Editing a nanobody against a hemerythrin family protein from Rhodospirillales

Target sequence: MKDFSLGEAGLTGYRTLDGEHHVQIDLLSAFSRVASGAQEGGDLDEIFDRLVEYTKVHFASEQMLMRLYQYPRFDEHVVDHERTIERLEDLRQALARADETQARAVAADLKEWIIAHICSADLMLGQYLVRLGVGPG

Starting nanobody, numbered sequentially like the target: QVQLVESGGGLVQPGGSLRLSCVASGFTSRFAYMNWFRQAPGKEREFVAGVSSRNGETYYADSVKGRFTVSRDDAKNTVYLQMNSLKPEDTGVYYCKRRRGKGFRGLWGQGTQVTVSS

The predicted pose of the binder on its target:
């Protein structure tokens, strides 16, 4: 947790979400290290693909929880997920076209967006689940 | 020790065809995009076409769709750009580019000249 961490402000209090957020942030950190050149020999495109696939699985898990426990802000939360997927696709296109300027800009925006989503929308979902006292925590 | 070498450029009349090659050596990863760019005199380099080494997906600039085809021969570590229906505005130096663990920046070849003129 030294280089890139959510800190206390990023913990929802619901253990399942907090654990999944850790994995997502680890992948984002690995992407950032390879992208900056701080980690030699890494495959930027492979790490990006793993980030995309994990993010989709994580979103599906959150949406299942929201349906199971009738989360009242379900529609708003799904819009946030859609906007995250749009940013991931924008980055994929920039990478595929070797557009370095665009790739750097989209990657920075994606990082800020993911952290903000965790610290706002996911925090509200986690607090809702904790107040209900349901699930594995 | 990593190197990209383009070849196949030349002078061709409008409507003609050329096939460019980019031979890559010294690379150990097969999961990268290999891209073609071009630069006309006095202009910035612009993306032309690319291919993914992972899944073979191809990408094209709007100006070349339907006329250019990018392909890959993994056994020869070579990427090709088949250029058909060439136009004077396709004139320029064609470069191939690939990433190798150096962030978003990549390695460029030295380029090959394509001239489309009557």
């Amino acid at each position: 947790m030294k280089d890139f961490s959510l800190g206390e402000a990023g913990l929802t209090g619901y253990r399942t979400l907090d654990g999944e957020h850790h994995v997502q942030i680890d992948l984002l950190s690995a992407f950032s290290r390879v992208a900056s050149g701080a980690q030699e020999g890494g495959d930027l495109d492979e790490i990006f693909d793993r980030l995309v696939e994990y993010t989709k699985v994580h979103f599906a898990s959150e949406q299942m929880l929201m349906r199971l426990y009738q989360y009242p802000r379900f529609d708003e939360h799904v819009v946030d997920h859609e906007r995250t997927i749009e940013r991931l696709e924008d980055l994929r296109q920039a990478l595929a076209r070797a557009d370095e300027t665009q790739a750097r800009a989209v990657a920075a925006d994606l990082k800020e967006w993911i952290i903000a989503h965790i610290c706002s929308a996911d925090l509200m979902l986690g607090q809702y689940l904790v107040r209900l006292g349901v699930g594995p925590g | 020790q990593v190197q990209l070498v383009e070849s196949g450029g030349g002078l061709v009349q409008p409507g003609g065809s050329l096939r460019l090659s980019c031979v890559a050596s010294g690379f150990t990863s097969r999961f990268a995009y290999m891209n073609w760019f071009r630069q006309a005199p006095g202009k910035e380099r612009e993306f032309v076409a690319g291919v993914s080494s992972r899944n073979g997906e191809t990408y094209y600039a709007d100006s070349v769709k339907g006329r250019f085809t990018v392909s890959r021969d993994d056994a020869k570590n070579t990427v090709y750009l088949q250029m058909n229906s060439l136009k004077p505005e396709d004139t320029g130096v064609y470069y191939c580019k690939r990433r190798r663990g150096k962030g978003f920046r990549g390695l460029w070849g030295q380029g090959t000249q394509v001239t489309v003129s009557s």

None of these binders was made or assayed; all structures and binding effects are predictions.

1. The first variant carried G101S in CDR3, and computed binding went down. The glycine had only grazed target G42, and the variant could not be placed reliably on the target. So slight a contact does not explain the loss. The starting sequence remained the working design, the one on which further edits were made.

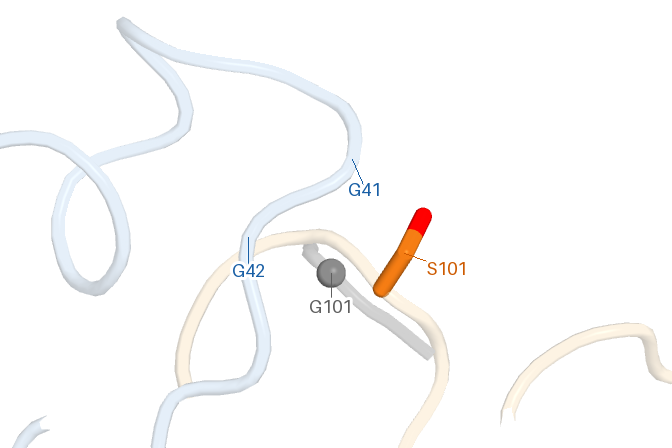
G101S beside target G41 and G42, with the old side chain in gray, the new one in orange and target residues in blue. Dashes in these pictures mark polar contacts in a single prediction; the text follows the consensus of the predictions, so the two can differ.

2. Together, F31Y, Y33H and R105K were predicted to be harmful and were dropped. Binder F31 had made no steady contact, Y33 had rested against target D45 and A96, and R105 had leaned on target E100, near the like charge of target R104. The variant's position was uncertain. A smaller ring at position 33 may have covered less surface, but that edit was not tried alone.

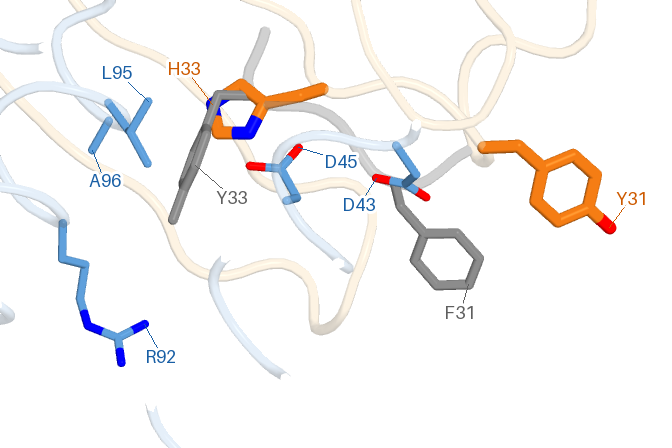
Y33H and F31Y with target D43, D45, R92, L95 and A96.

3. With A32P in CDR1, predicted affinity decreased sharply, so alanine stayed. It had only brushed target D45, and no dependable complex emerged with proline. Because proline restricts the backbone and lacks an amide hydrogen, it may have distorted the loop carrying binder Y33.

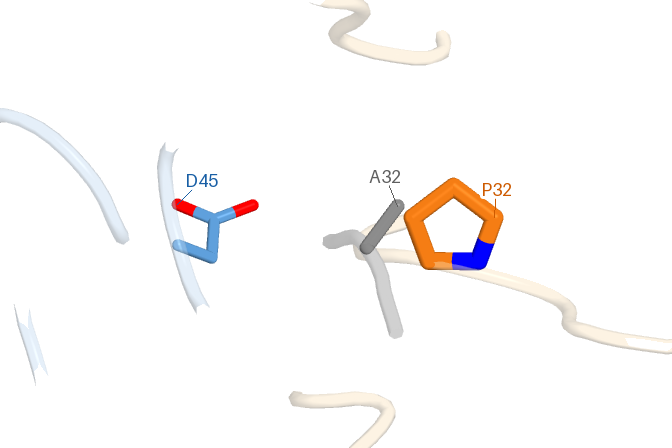
A32P near target D45, with the variant laid onto the working design's pose.

4. This variant combined R54Q, R99K, G101V and K102E, and the modelled interaction got much weaker. Binder R54, R99 and K102 had formed salt bridges with target D49, D45 and E40, respectively, and R99 had also hydrogen-bonded to the backbone of target L95. The new contacts could not be established. Removing positive charge opposite an acidic surface is a plausible cause, and the set was discarded.

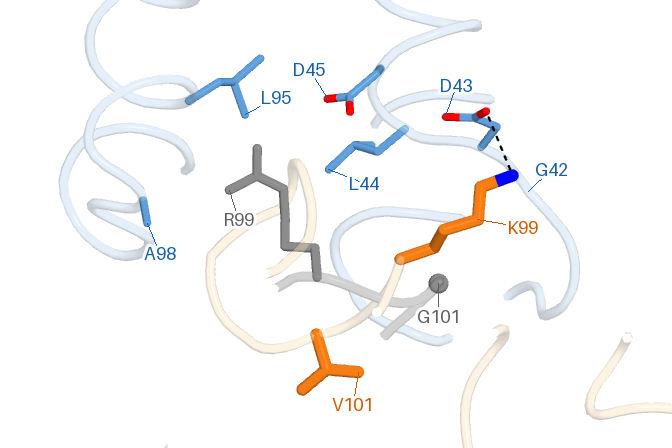
R99K and G101V with target G42, D43, D45 and L95.

5. S29D, Y33K and F104L gave a variant far inferior by the score, which was set aside. Binder F104 had sat among target F31, A35, L44, L95, E100, A103 and R104, a largely hydrophobic patch, whereas S29 had no regular partner. No clear binding arrangement was found. Losing the aromatic rings at both 33 and 104 probably cost packing, though their shares cannot be separated.

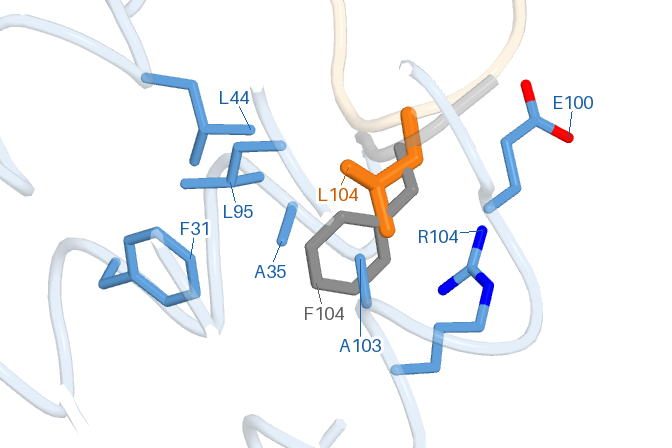
F104L among target F31, A35, L44, L95 and A103.

6. Computed binding fell steeply with Y33P, R99I and R105S, and none was kept. The complex was too uncertain to interpret, but isoleucine cannot reproduce the salt bridge from binder R99 to target D45 or its hydrogen bond to target L95. Proline also removed the ring that had lain against target D45 and A96. Either loss could have contributed.

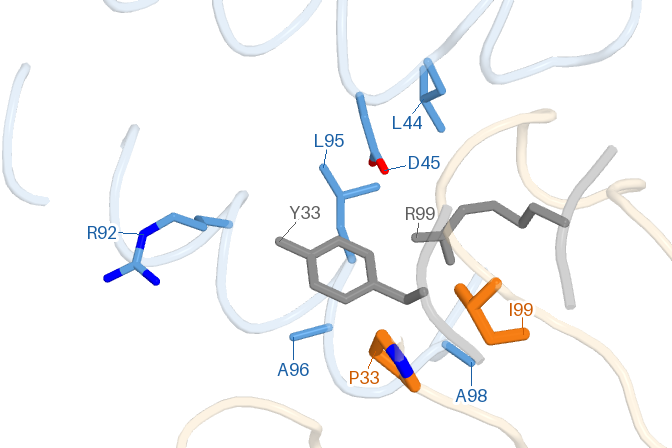
R99I and Y33P with target D45, L95 and A96.

7. The single edit G103Q was predicted to be very harmful. Binder G103 had made a backbone-to-backbone hydrogen bond with target V34, and the glutamine variant had no trustworthy placement. Glycine permits close approach and unusual backbone angles, so a side chain here may have crowded the target or strained CDR3. The working design kept its glycine.

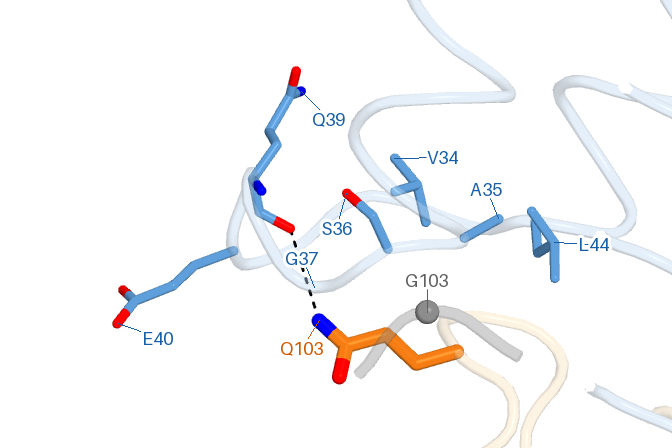
G103Q with target V34, A35, E40 and L44.

8. With R100T in CDR3, predicted affinity increased. Neither arginine nor threonine touched the target consistently, so direct contacts do not account for the gain. An effect on loop shape, next to binder R99, is one possibility. This variant became the working design.

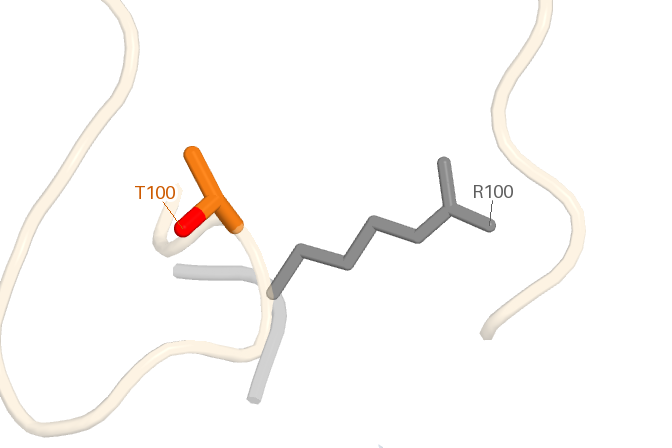
R100T, with no target residue close enough to be drawn.

9. When R99Y, G103V and F104V were introduced together, the modelled interaction became far weaker, and the edits were rejected. They removed the charge paired with target D45, the glycine bonded to target V34 and the ring lying against target L44 and L95. The variant's binding mode was unresolved. The result agreed with the earlier losses involving these positions without singling out any one.

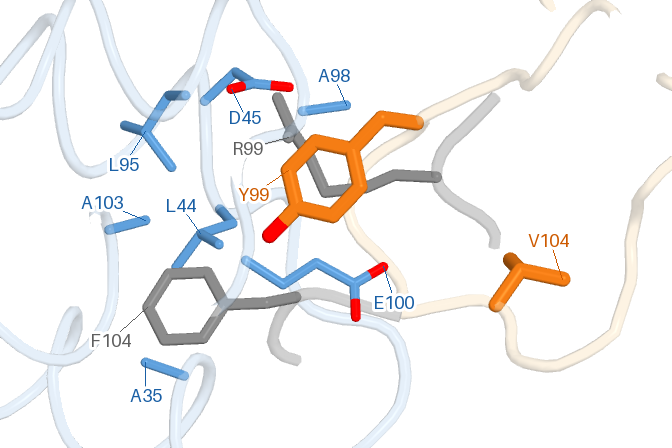
F104V and R99Y near target A35, L44, D45 and L95, with the variant laid onto the working design's pose.

10. The combination of S29G, Y59E, G101L and R105A was inferior by the score. Binder E59 kept the tyrosine's contact with target A96 and added packing and a salt bridge with target R97. Binder L101 only skimmed target G42, D43 and L44, while G29 and A105 had no steady partners. Elsewhere, the backbone bond between binder G103 and target V34 disappeared. The new salt bridge apparently did not offset the other changes, and the working design stood.

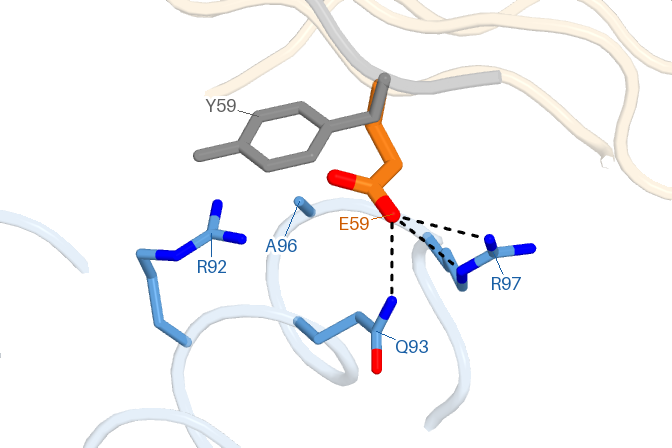
Y59E with target R92, Q93, A96 and R97.

11. N35E, G101S and R105S sent computed binding far down and were not retained. Binder N35 had hydrogen-bonded to the backbone of target A96, while G101 and R105 had made only glancing contacts. No reliable geometry was obtained for the variant. Charged glutamate cannot donate a hydrogen bond as asparagine can, which may have mattered, though G101S had already been unfavorable alone.

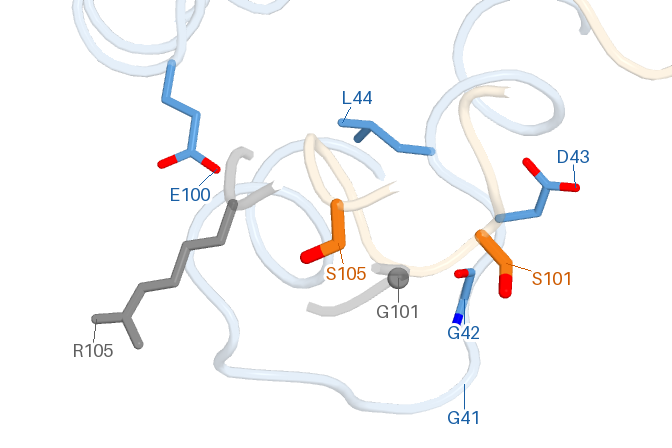
G101S and R105S with target G41, G42, D43 and E100.

12. Predicted affinity decreased greatly with A32W, R54K, Y59T and G103L, leaving the working design unchanged. Binder A32 had lain near target D45, R54 had paired with target D49, and Y59 had rested on target A96; where their replacements sat was unclear. Given the result of G103Q, losing the glycine beside target V34 is a reasonable suspect, but the other edits may have added to the damage.

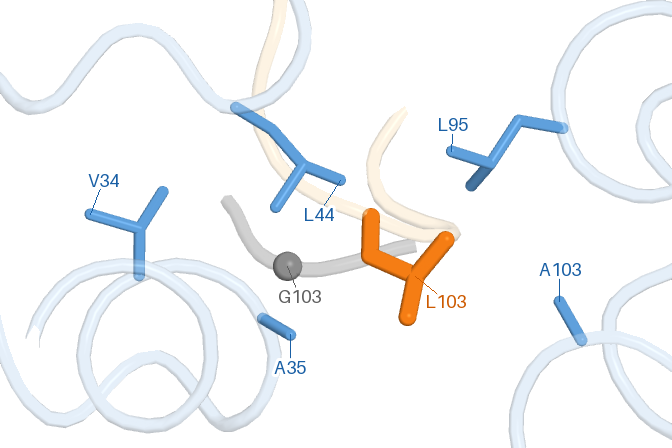
G103L with target V34, A35, L44, L95 and A103.

13. The next variant carried R30S, A32R, G101R and F104W, and the modelled interaction got stronger. Where alanine and glycine had hardly touched, binder R32 packed against target D45 and formed a salt bridge with D49, and binder R101 paired with target D43. Binder W104 kept much of the old hydrophobic packing, exchanged target F31 and R104 for A98 and D99, and hydrogen-bonded to the backbone of target A35, which a phenylalanine ring cannot do. Position 30 still had no steady contact. Elsewhere, binder E57 gained a salt bridge with target R92, binder K97 lost its packing against target A98, and binder G103 switched its backbone bond from target V34 to G42. Charge pairing and the indole hydrogen bond may both have helped, but no edit was isolated. All four entered the working design.

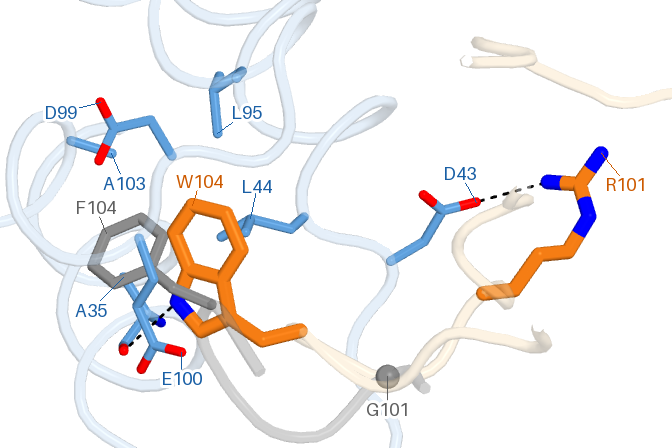
F104W and G101R with target A35, D43, L44, L95 and E100.

14. S29F, R101G and R105D were, as a set, predicted to be helpful. Restoring glycine gave up the salt bridge with target D43 and left only light contact with target G42 and D43. Binder positions 29 and 105 had no steady partners before or after. Binder Y59 gained packing against target Q93, while W104 lost it with target A98 and D99. These shifts do not clearly explain the gain, but they suggest that the D43 bridge was dispensable. The three edits were carried forward.

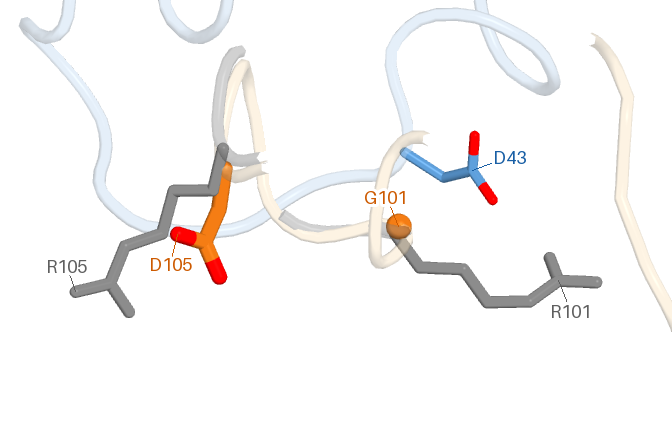
R101G and R105D with target D43.

15. With R54P, Y59D, G101L and W104Y, computed binding dropped a long way, and the variant was discarded. Binder R54 had paired with target D49, Y59 had hydrogen-bonded to target R92 and lain against target Q93 and A96, and W104 had covered the hydrophobic patch. The prediction did not settle on a new arrangement. A lost charge, a proline in CDR2 and reduced aromatic packing are all possible causes.

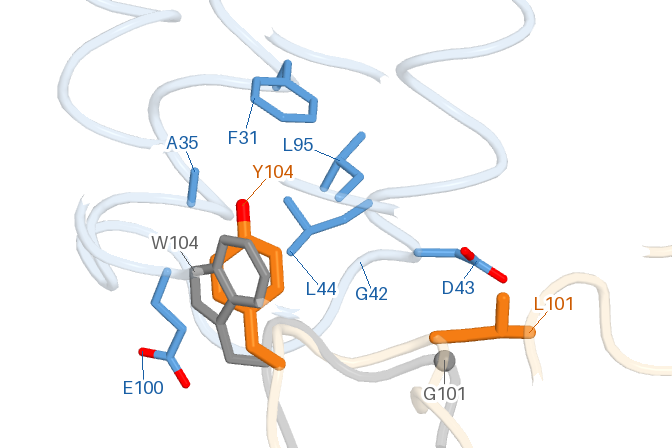
W104Y and G101L near target A35, G42, L44 and L95, with the variant laid onto the working design's pose.

The best design was variant 14, far superior to the start by the score and with a confidently predicted interface. It carried S29F, R30S, A32R, R100T, F104W and R105D.

Final sequence: QVQLVESGGGLVQPGGSLRLSCVASGFTFSFRYMNWFRQAPGKEREFVAGVSSRNGETYYADSVKGRFTVSRDDAKNTVYLQMNSLKPEDTGVYYCKRRTGKGWDGLWGQGTQVTVSS

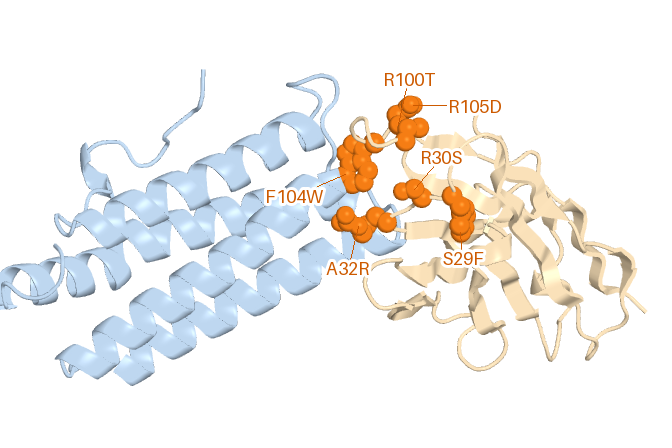
The whole final complex, with the target in pale blue, the binder in pale orange and side chains that differ from the start as orange spheres.

Against this target, the predictions favor a large aromatic residue at binder position 104, set against target A35, L44, L95 and A103; tryptophan also offers a hydrogen bond to the target backbone. They favor arginines at binder positions 32, 54 and 99, facing the acidic stretch of target D45, E46 and D49, and glycine at 103 for a close backbone contact. Along target R92 to A98, the best model uses the binder's aromatic Y33, F37, F47 and Y59 for packing, N35 and the Y60 backbone for hydrogen bonds, and E57 for a salt bridge. Of these, F37, F47, E57 and Y60 were never varied. Threonine is preferred to arginine at binder position 100, for reasons the contacts do not reveal.

The clearest edits to avoid are A32P, G103Q and, less severely, G101S, each of which lowered predicted affinity alone. Combinations that replaced binder Y33, N35, R54, Y59 or R99, or put a smaller side chain at 104, also fared worse, so the predictions favor keeping those side chains, although their individual contributions remain unknown.